Mutating a minibinder against an Enterobacteriaceae cytochrome

The target is a cytochrome from Enterobacteriaceae, and the chain used here may be one domain of it. Its binding site is built mostly from helices, together with a stretch of loop near the end of the chain.

Target sequence: MTNETKPLTDFDQMMKDLSAENKPVEFGKYTFYVRPMTVAEYNIHTENDDKLSRDEETIFRCTMNKDGSQMFTNIEQVKLLNVQLRRVLIGNIAHLTLYIDPAVFEKK

The starting design is a helical minibinder of 71 residues: SPQDEEFLKMFRKLWELVDTKGVNPEEILERVVMAVSFADEENYEKLKERILPLMNEKNRKEFLERIKKVR

Here is the predicted structure of the unmutated complex.
């Protein structure tokens, strides 16, 4: 019996934990799932001056199915979302990306 | 929105830590600008109005300059 699984590094464990914690977002009777932006995605978002385009791209990348796969396969699907759902999704993605527990800074 | 309330609690505490623990204000300012930039048109002015009092004059001027570029 060969165990080919590598030991998890601190980074690998962090990525596993974060993936398993995709946040459910309720909209009416439907549930969507979102994750925070990665550093690279955050930079792409902040460098795009077109608010509509950058919000749509971020929703496209960060909205997940319950199983963790990407919900949208084509950005045109995001353009079909009603305004309220779009706002709910981007607001939750932003919160996950930007929120930091202030206690982190109290320790060092 | 509930997210806005959580952001406001976070920013109030973080600005306090700038004064007491020497946290780099640039990291907080970037987060504030971006959090406000995600607000919809209806809530943008309300959120801005609630965030401005949390900043000193220098940071407030910088925030207003940056948010103009993003919005």
């Amino acid at each position: 019996m060969t165990n080919e699984t590598k030991p998890l590094t601190d980074f690998d464990q962090m990525m596993k934990d974060l993936s398993a914690e995709n946040k459910p977002v309720e909209f009416g009777k439907y549930t969507f799932y979102v994750r925070p932006m990665t550093v690279a995605e955050y930079n792409i978002h902040t460098e795009n001056d077109d608010k509509l385009s950058r919000d749509e791209e971020t929703i496209f990348r960060c909205t997940m199915n319950k199983d963790g796969s990407q919900m949208f396969t084509n950005i045109e699907q995001v353009k079909l979302l009603n305004v309220q759902l779009r706002r709910v999704l981007i607001g939750n993605i932003a919160h996950l990306t930007l929120y930091i527990d202030p206690a982190v800074f109290e320790k060092k | 929105s509930p997210q806005d309330e959580e952001f406001l609690k976070m920013f109030r505490k973080l600005w306090e830590l700038v004064d007491t623990k020497g946290v780099n204000p640039e990291e907080i300012l970037e987060r504030v600008v971006m959090a406000v930039s995600f607000a919809d048109e209806e809530n943008y002015e309300k959120l801005k109005e609630r965030i401005l009092p949390l900043m000193n004059e220098k940071n407030r001027k910088e925030f207003l300059e940056r948010i103009k570029k993003v919005r």

The binder's first helix lies along the target from Asn92 and His95 to Phe105 and Glu106. Its second helix covers a neighboring surface that includes the target's Tyr42, His45, Thr46, Ile90 and Leu98, with the positively charged Lys51, Arg54 and Arg87 nearby.

All structures and outcomes here are computed predictions, and none has been confirmed by experiment. Each variant carries one mutation and is compared with the baseline, meaning the best design so far.

Variant 1. S37E puts a longer, negatively charged side chain in the binder's second helix, where Ser37 makes a backbone hydrogen bond to the target's Lys51. The variant is predicted to bind far worse and is dropped. The model cannot place it on the target reliably, so there are no new contacts to read. Glutamate near a lysine sounds attractive, but the original bond uses the backbone, and a larger side chain may prevent that close approach.

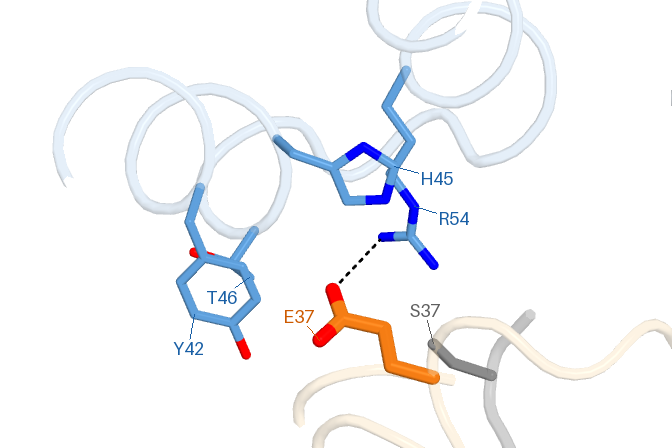
S37E, with the old side chain in gray, the new one in orange, and the target's Tyr42, His45, Thr46 and Arg54 in blue. In every panel, a dashed line is a polar contact in that particular model; the discussion ignores those that don't recur across predictions.

Variant 2. F38G removes the side chain of the binder's Phe38, which reaches from the second helix in among the target's Met37, His45, Ile90, Ala94 and Leu98. It comes out far behind in the prediction, and the baseline stays. No dependable arrangement of the complex emerges. Glycine probably leaves this largely hydrophobic pocket empty, and its flexibility may also loosen the helix.

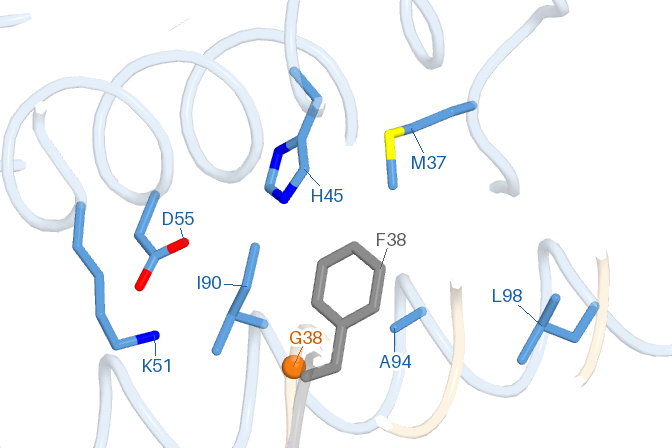
F38G among the target's Met37, His45, Ile90, Ala94 and Leu98.

Variant 3. F7Y adds a hydroxyl to Phe7, a ring on the binder's first helix that rests against the target's His95 and Leu98. The mutation is expected to hurt and is not kept. The binder's position becomes uncertain, so any explanation is tentative. The hydroxyl may lack room, or it may be shielded from water without finding a hydrogen-bond partner.

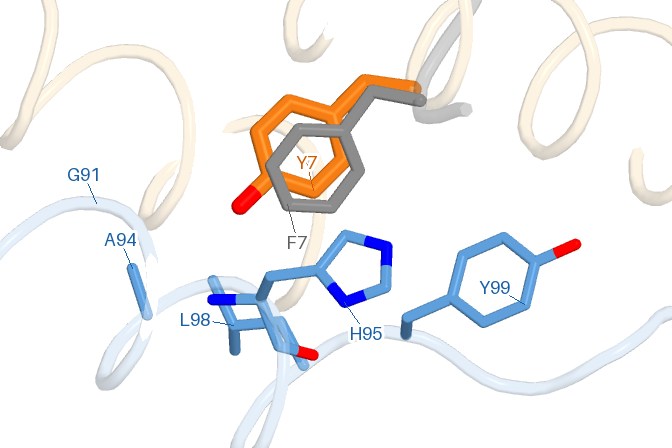
F7Y beside the target's Gly91, Ala94, His95, Leu98 and Tyr99.

Variant 4. A39F places a large ring in the loop after the binder's second helix, where Ala39 only grazes the target's Lys51. The change is predicted to be neutral, so alanine stays. Phenylalanine makes the same marginal contact with Lys51. The extra hydrophobic surface apparently finds nothing on the target to cover.

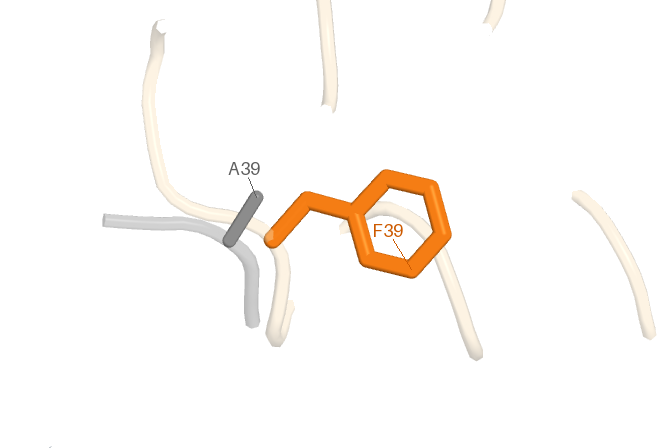
A39F, with no target residue near enough to be drawn.

Variant 5. F38L gives the binder a leucine in place of the ring that contacts the target's Met37, His45, Ile90, Ala94 and Leu98. By the model, this variant is less likely to bind, and it is set aside. Its placement is too doubtful to yield contacts. Leucine is hydrophobic but smaller than phenylalanine and not flat, which suggests that the pocket needs size and shape as well as a nonpolar surface. Partial filling would also explain why leucine costs less than glycine.

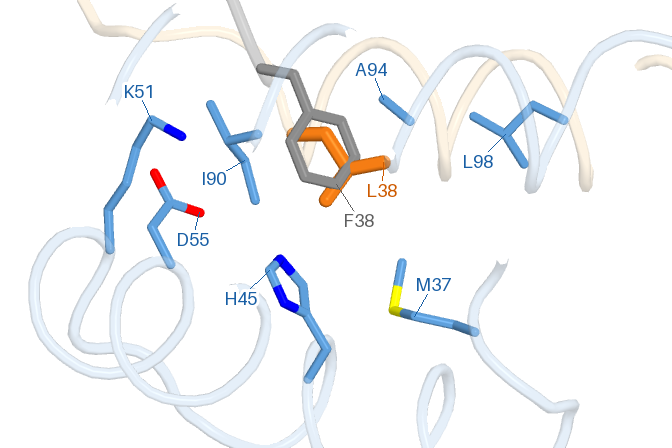
F38L with the target's Met37, His45, Ile90, Ala94 and Leu98 around it.

Variant 6. M10F changes Met10, which lies in the binder's first helix and packs against the target's loop residues Tyr99 and Ile100. The mutation is predicted to be strongly deleterious, and methionine remains. The model finds no convincing way to seat the variant. A flexible, unbranched methionine can mold itself to a loop, whereas a rigid ring may push the two surfaces apart.

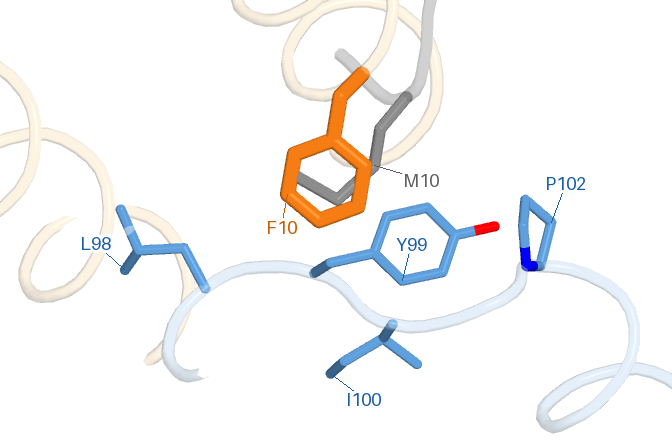
M10F next to the target's Leu98, Tyr99, Ile100 and Pro102.

Variant 7. L17F enlarges Leu17, farther along the binder's first helix, where it touches the target's Pro102 and Glu106. This variant falls far behind the baseline in the prediction and is discarded. It has no trustworthy bound structure to inspect. One possibility is that leucine already fills the available space and the ring crowds this end of the interface.

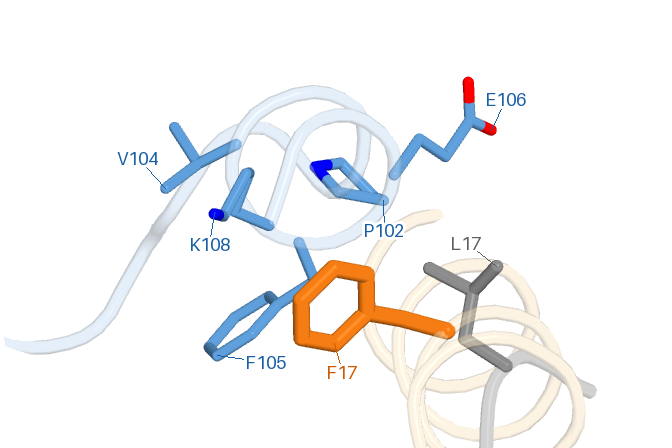
L17F, laid onto the earlier design's pose, near the target's Pro102, Val104, Phe105, Glu106 and Lys108.

Variant 8. M34I alters Met34 in the binder's second helix, a residue that lies against the target's Tyr42, Thr46 and Leu98. The variant is predicted to bind worse, leaving the baseline unchanged. How it would sit on the target is unclear. Isoleucine is shorter than methionine and branches right beside the backbone, so it may lack the reach this position needs.

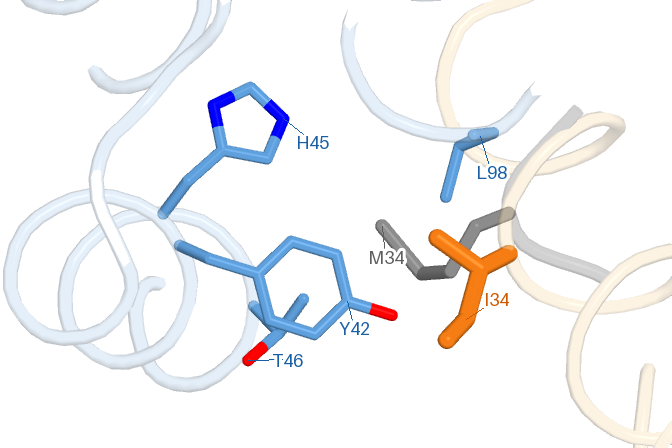
M34I facing the target's Tyr42, His45, Thr46 and Leu98.

Variant 9. A35L lengthens the binder's Ala35, a second-helix residue that just brushes the target's Leu98. It comes out about level in the prediction and is not adopted. Leucine also makes only glancing contact with Leu98. Elsewhere, the binder's Phe7 gains packing against the target's Tyr99, while the binder's Glu6 loses its packing against the target's His95. The added bulk does not seem to land where it would tighten the interface.

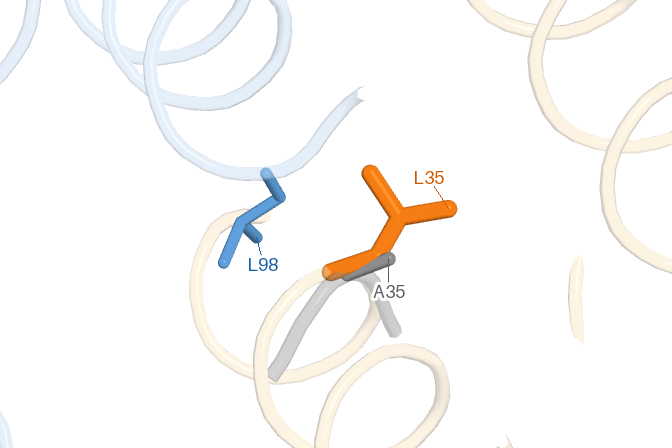
A35L and the target's Leu98.

Variant 10. M34W puts tryptophan in place of the binder's Met34, which contacts the target's Tyr42, Thr46 and Leu98. This variant is predicted to bind far better and becomes the baseline. Trp34 keeps Thr46 and exchanges the other partners for the target's His45 and Arg54. The binder's Phe7 also picks up the target's Tyr99, and the binder's Glu42 forms a salt bridge with the target's Arg87, although the binder's Leu17 loses touch with the target's Pro102. A broad indole ring is well suited to lying against the flat groups of histidine and arginine. It probably spans a gap that isoleucine cannot, and the distant changes suggest that the whole binder settles a little differently.

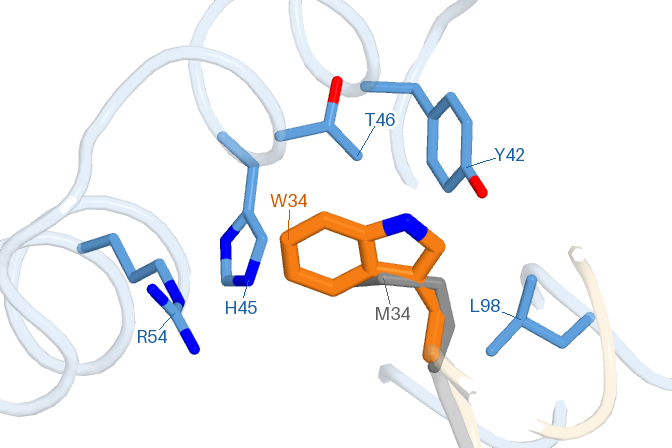
M34W facing the target's Tyr42, His45, Thr46, Arg54 and Leu98.

Variant 11. A35V, made on the baseline that now carries Trp34, adds two methyl groups to the binder's Ala35, which still scarcely reaches the target's Leu98. The mutation is predicted to be beneficial and is carried forward. Val35 packs against Leu98, and the target's Pro102 regains contact with the binder's Leu17 while losing contact with the binder's Met10. Valine holds its bulk near the backbone and may fill a small gap that leucine misses. Leucine was tried beside Met34, however, so the different neighbor could also matter.

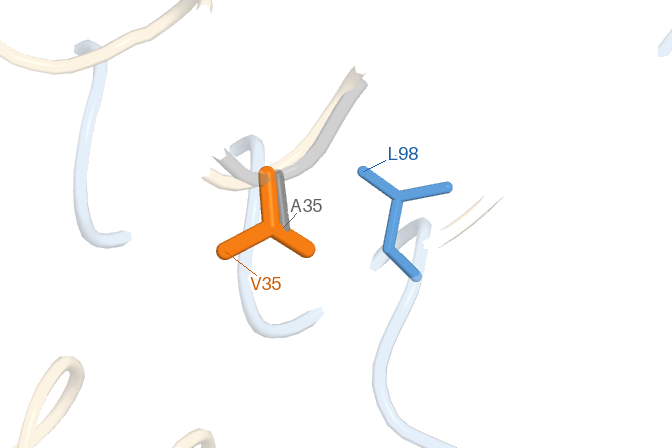
A35V and the target's Leu98.

Variant 12. F7V shrinks the binder's Phe7, whose ring now packs against the target's His95, Leu98 and Tyr99. By the model, the variant is far less likely to bind, so phenylalanine stays. Val7 is left with only a faint touch on His95. Valine appears too short to bridge from the first helix to this patch. Together with the tyrosine result, this points to a preference for a full ring with a nonpolar tip.

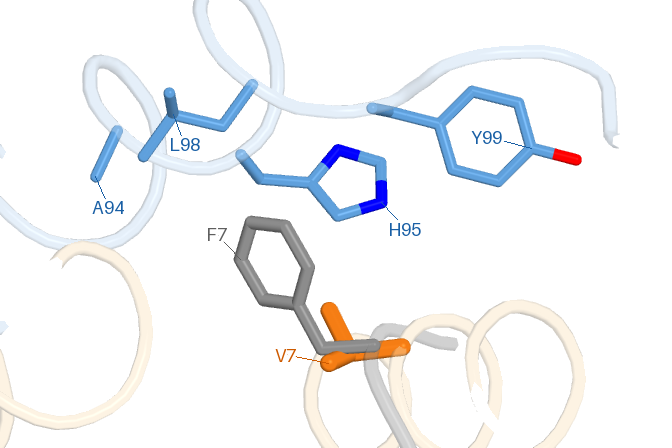
F7V beside the target's Ala94, His95, Leu98 and Tyr99.

Variant 13. V70Y introduces an aromatic side chain in the binder's fourth helix, where Val70 makes a backbone hydrogen bond to the target's Arg54. It comes out behind in the prediction and is dropped. Tyr70 keeps that bond but adds no contact, and the binder's Leu17 loses its packing against the target's Pro102. The local contacts do not explain the result, though the distant loss may reflect a small shift of the binder.

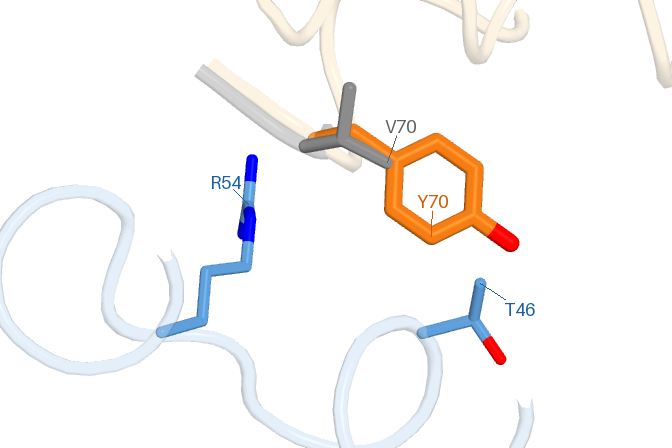
V70Y near the target's Thr46 and Arg54.

Variant 14. M10I substitutes a branched side chain for the binder's Met10, which lies against the target's Tyr99 and Ile100. The change is expected to hurt a great deal, and the baseline holds. Ile10 keeps Tyr99 but trades Ile100 for the target's Pro102, which in turn loses contact with the binder's Leu17. Since phenylalanine also fares badly here, the likely requirement is a slender, flexible chain that can follow the target's loop.

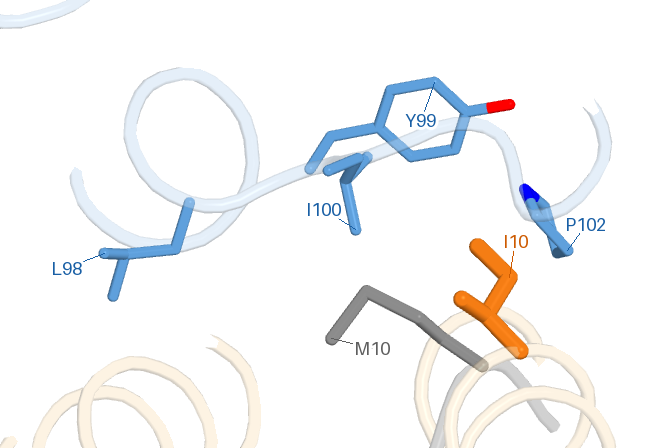
M10I next to the target's Leu98, Tyr99, Ile100 and Pro102.

Variant 15. Q3L replaces Gln3 at the start of the binder's first helix, where it hydrogen-bonds to the target's Asn92 and packs against both Asn92 and His95. The variant comes out ahead in the prediction and becomes the baseline. Leu3 gives up the hydrogen bond and keeps both packing partners. A hydrogen bond at the edge of an interface often gains little because water competes for it. Leucine may do more by burying nonpolar surface and supporting the helix.

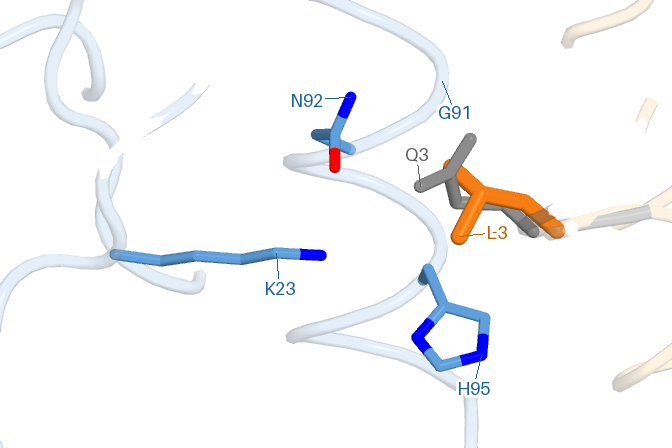
Q3L with the target's Lys23, Gly91, Asn92 and His95.

Variant 16. F38S puts a small polar residue at the binder's Phe38, still nestled among the target's Met37, His45, Ile90, Ala94 and Leu98. It is predicted to bind far worse and is not kept. The model no longer settles on a reliable complex. Serine probably leaves the pocket unfilled, much as glycine does, and the mutations gained elsewhere do not make up for the missing ring.

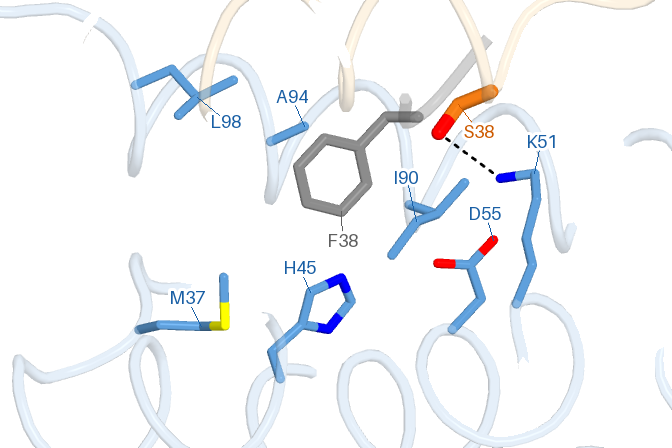
F38S among the target's Met37, His45, Ile90, Ala94 and Leu98.

The best design overall is variant 15, which combines Q3L, M34W and A35V. It is predicted to bind far better than the starting design, and the model is confident in its interface.

Final sequence: SPLDEEFLKMFRKLWELVDTKGVNPEEILERVVWVVSFADEENYEKLKERILPLMNEKNRKEFLERIKKVR

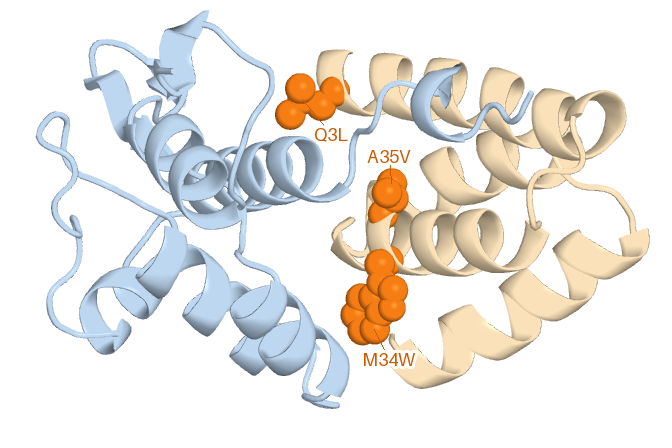
The whole final complex, with the target in pale blue, the binder in pale orange, and the side chains that differ from the start as orange spheres.

Against this target, the predictions favor closely fitted hydrophobic side chains on the binder's first two helices. On the second helix, they favor phenylalanine at 38 for the pocket around the target's Ile90 and Ala94, tryptophan at 34 against the target's His45, Thr46 and Arg54, and a compact valine at 35 against the target's Leu98. On the first helix, they favor leucine at 3 and phenylalanine at 7 around the target's His95, flexible methionine at 10 along the target's Tyr99 and Ile100, and leucine at 17 by the target's Pro102.

Polar contacts accompany this core in the modelled complex. The binder's Glu6 and Arg31 hydrogen-bond to the target's His95 and the backbone of its Leu98, respectively, and the binder's Asp40 and Glu42 form salt bridges with the target's Arg87. No variant tests their individual worth.

In the binder, the predictions argue against shrinking Phe7 or Phe38, adding a hydroxyl to Phe7, placing isoleucine at 10 or 34, and replacing Ser37 with glutamate. They also disfavor the aromatic rings tried at 10, 17 and 70, and are indifferent to one at 39. Extra bulk is expected to help only where its shape matches the target surface in front of it.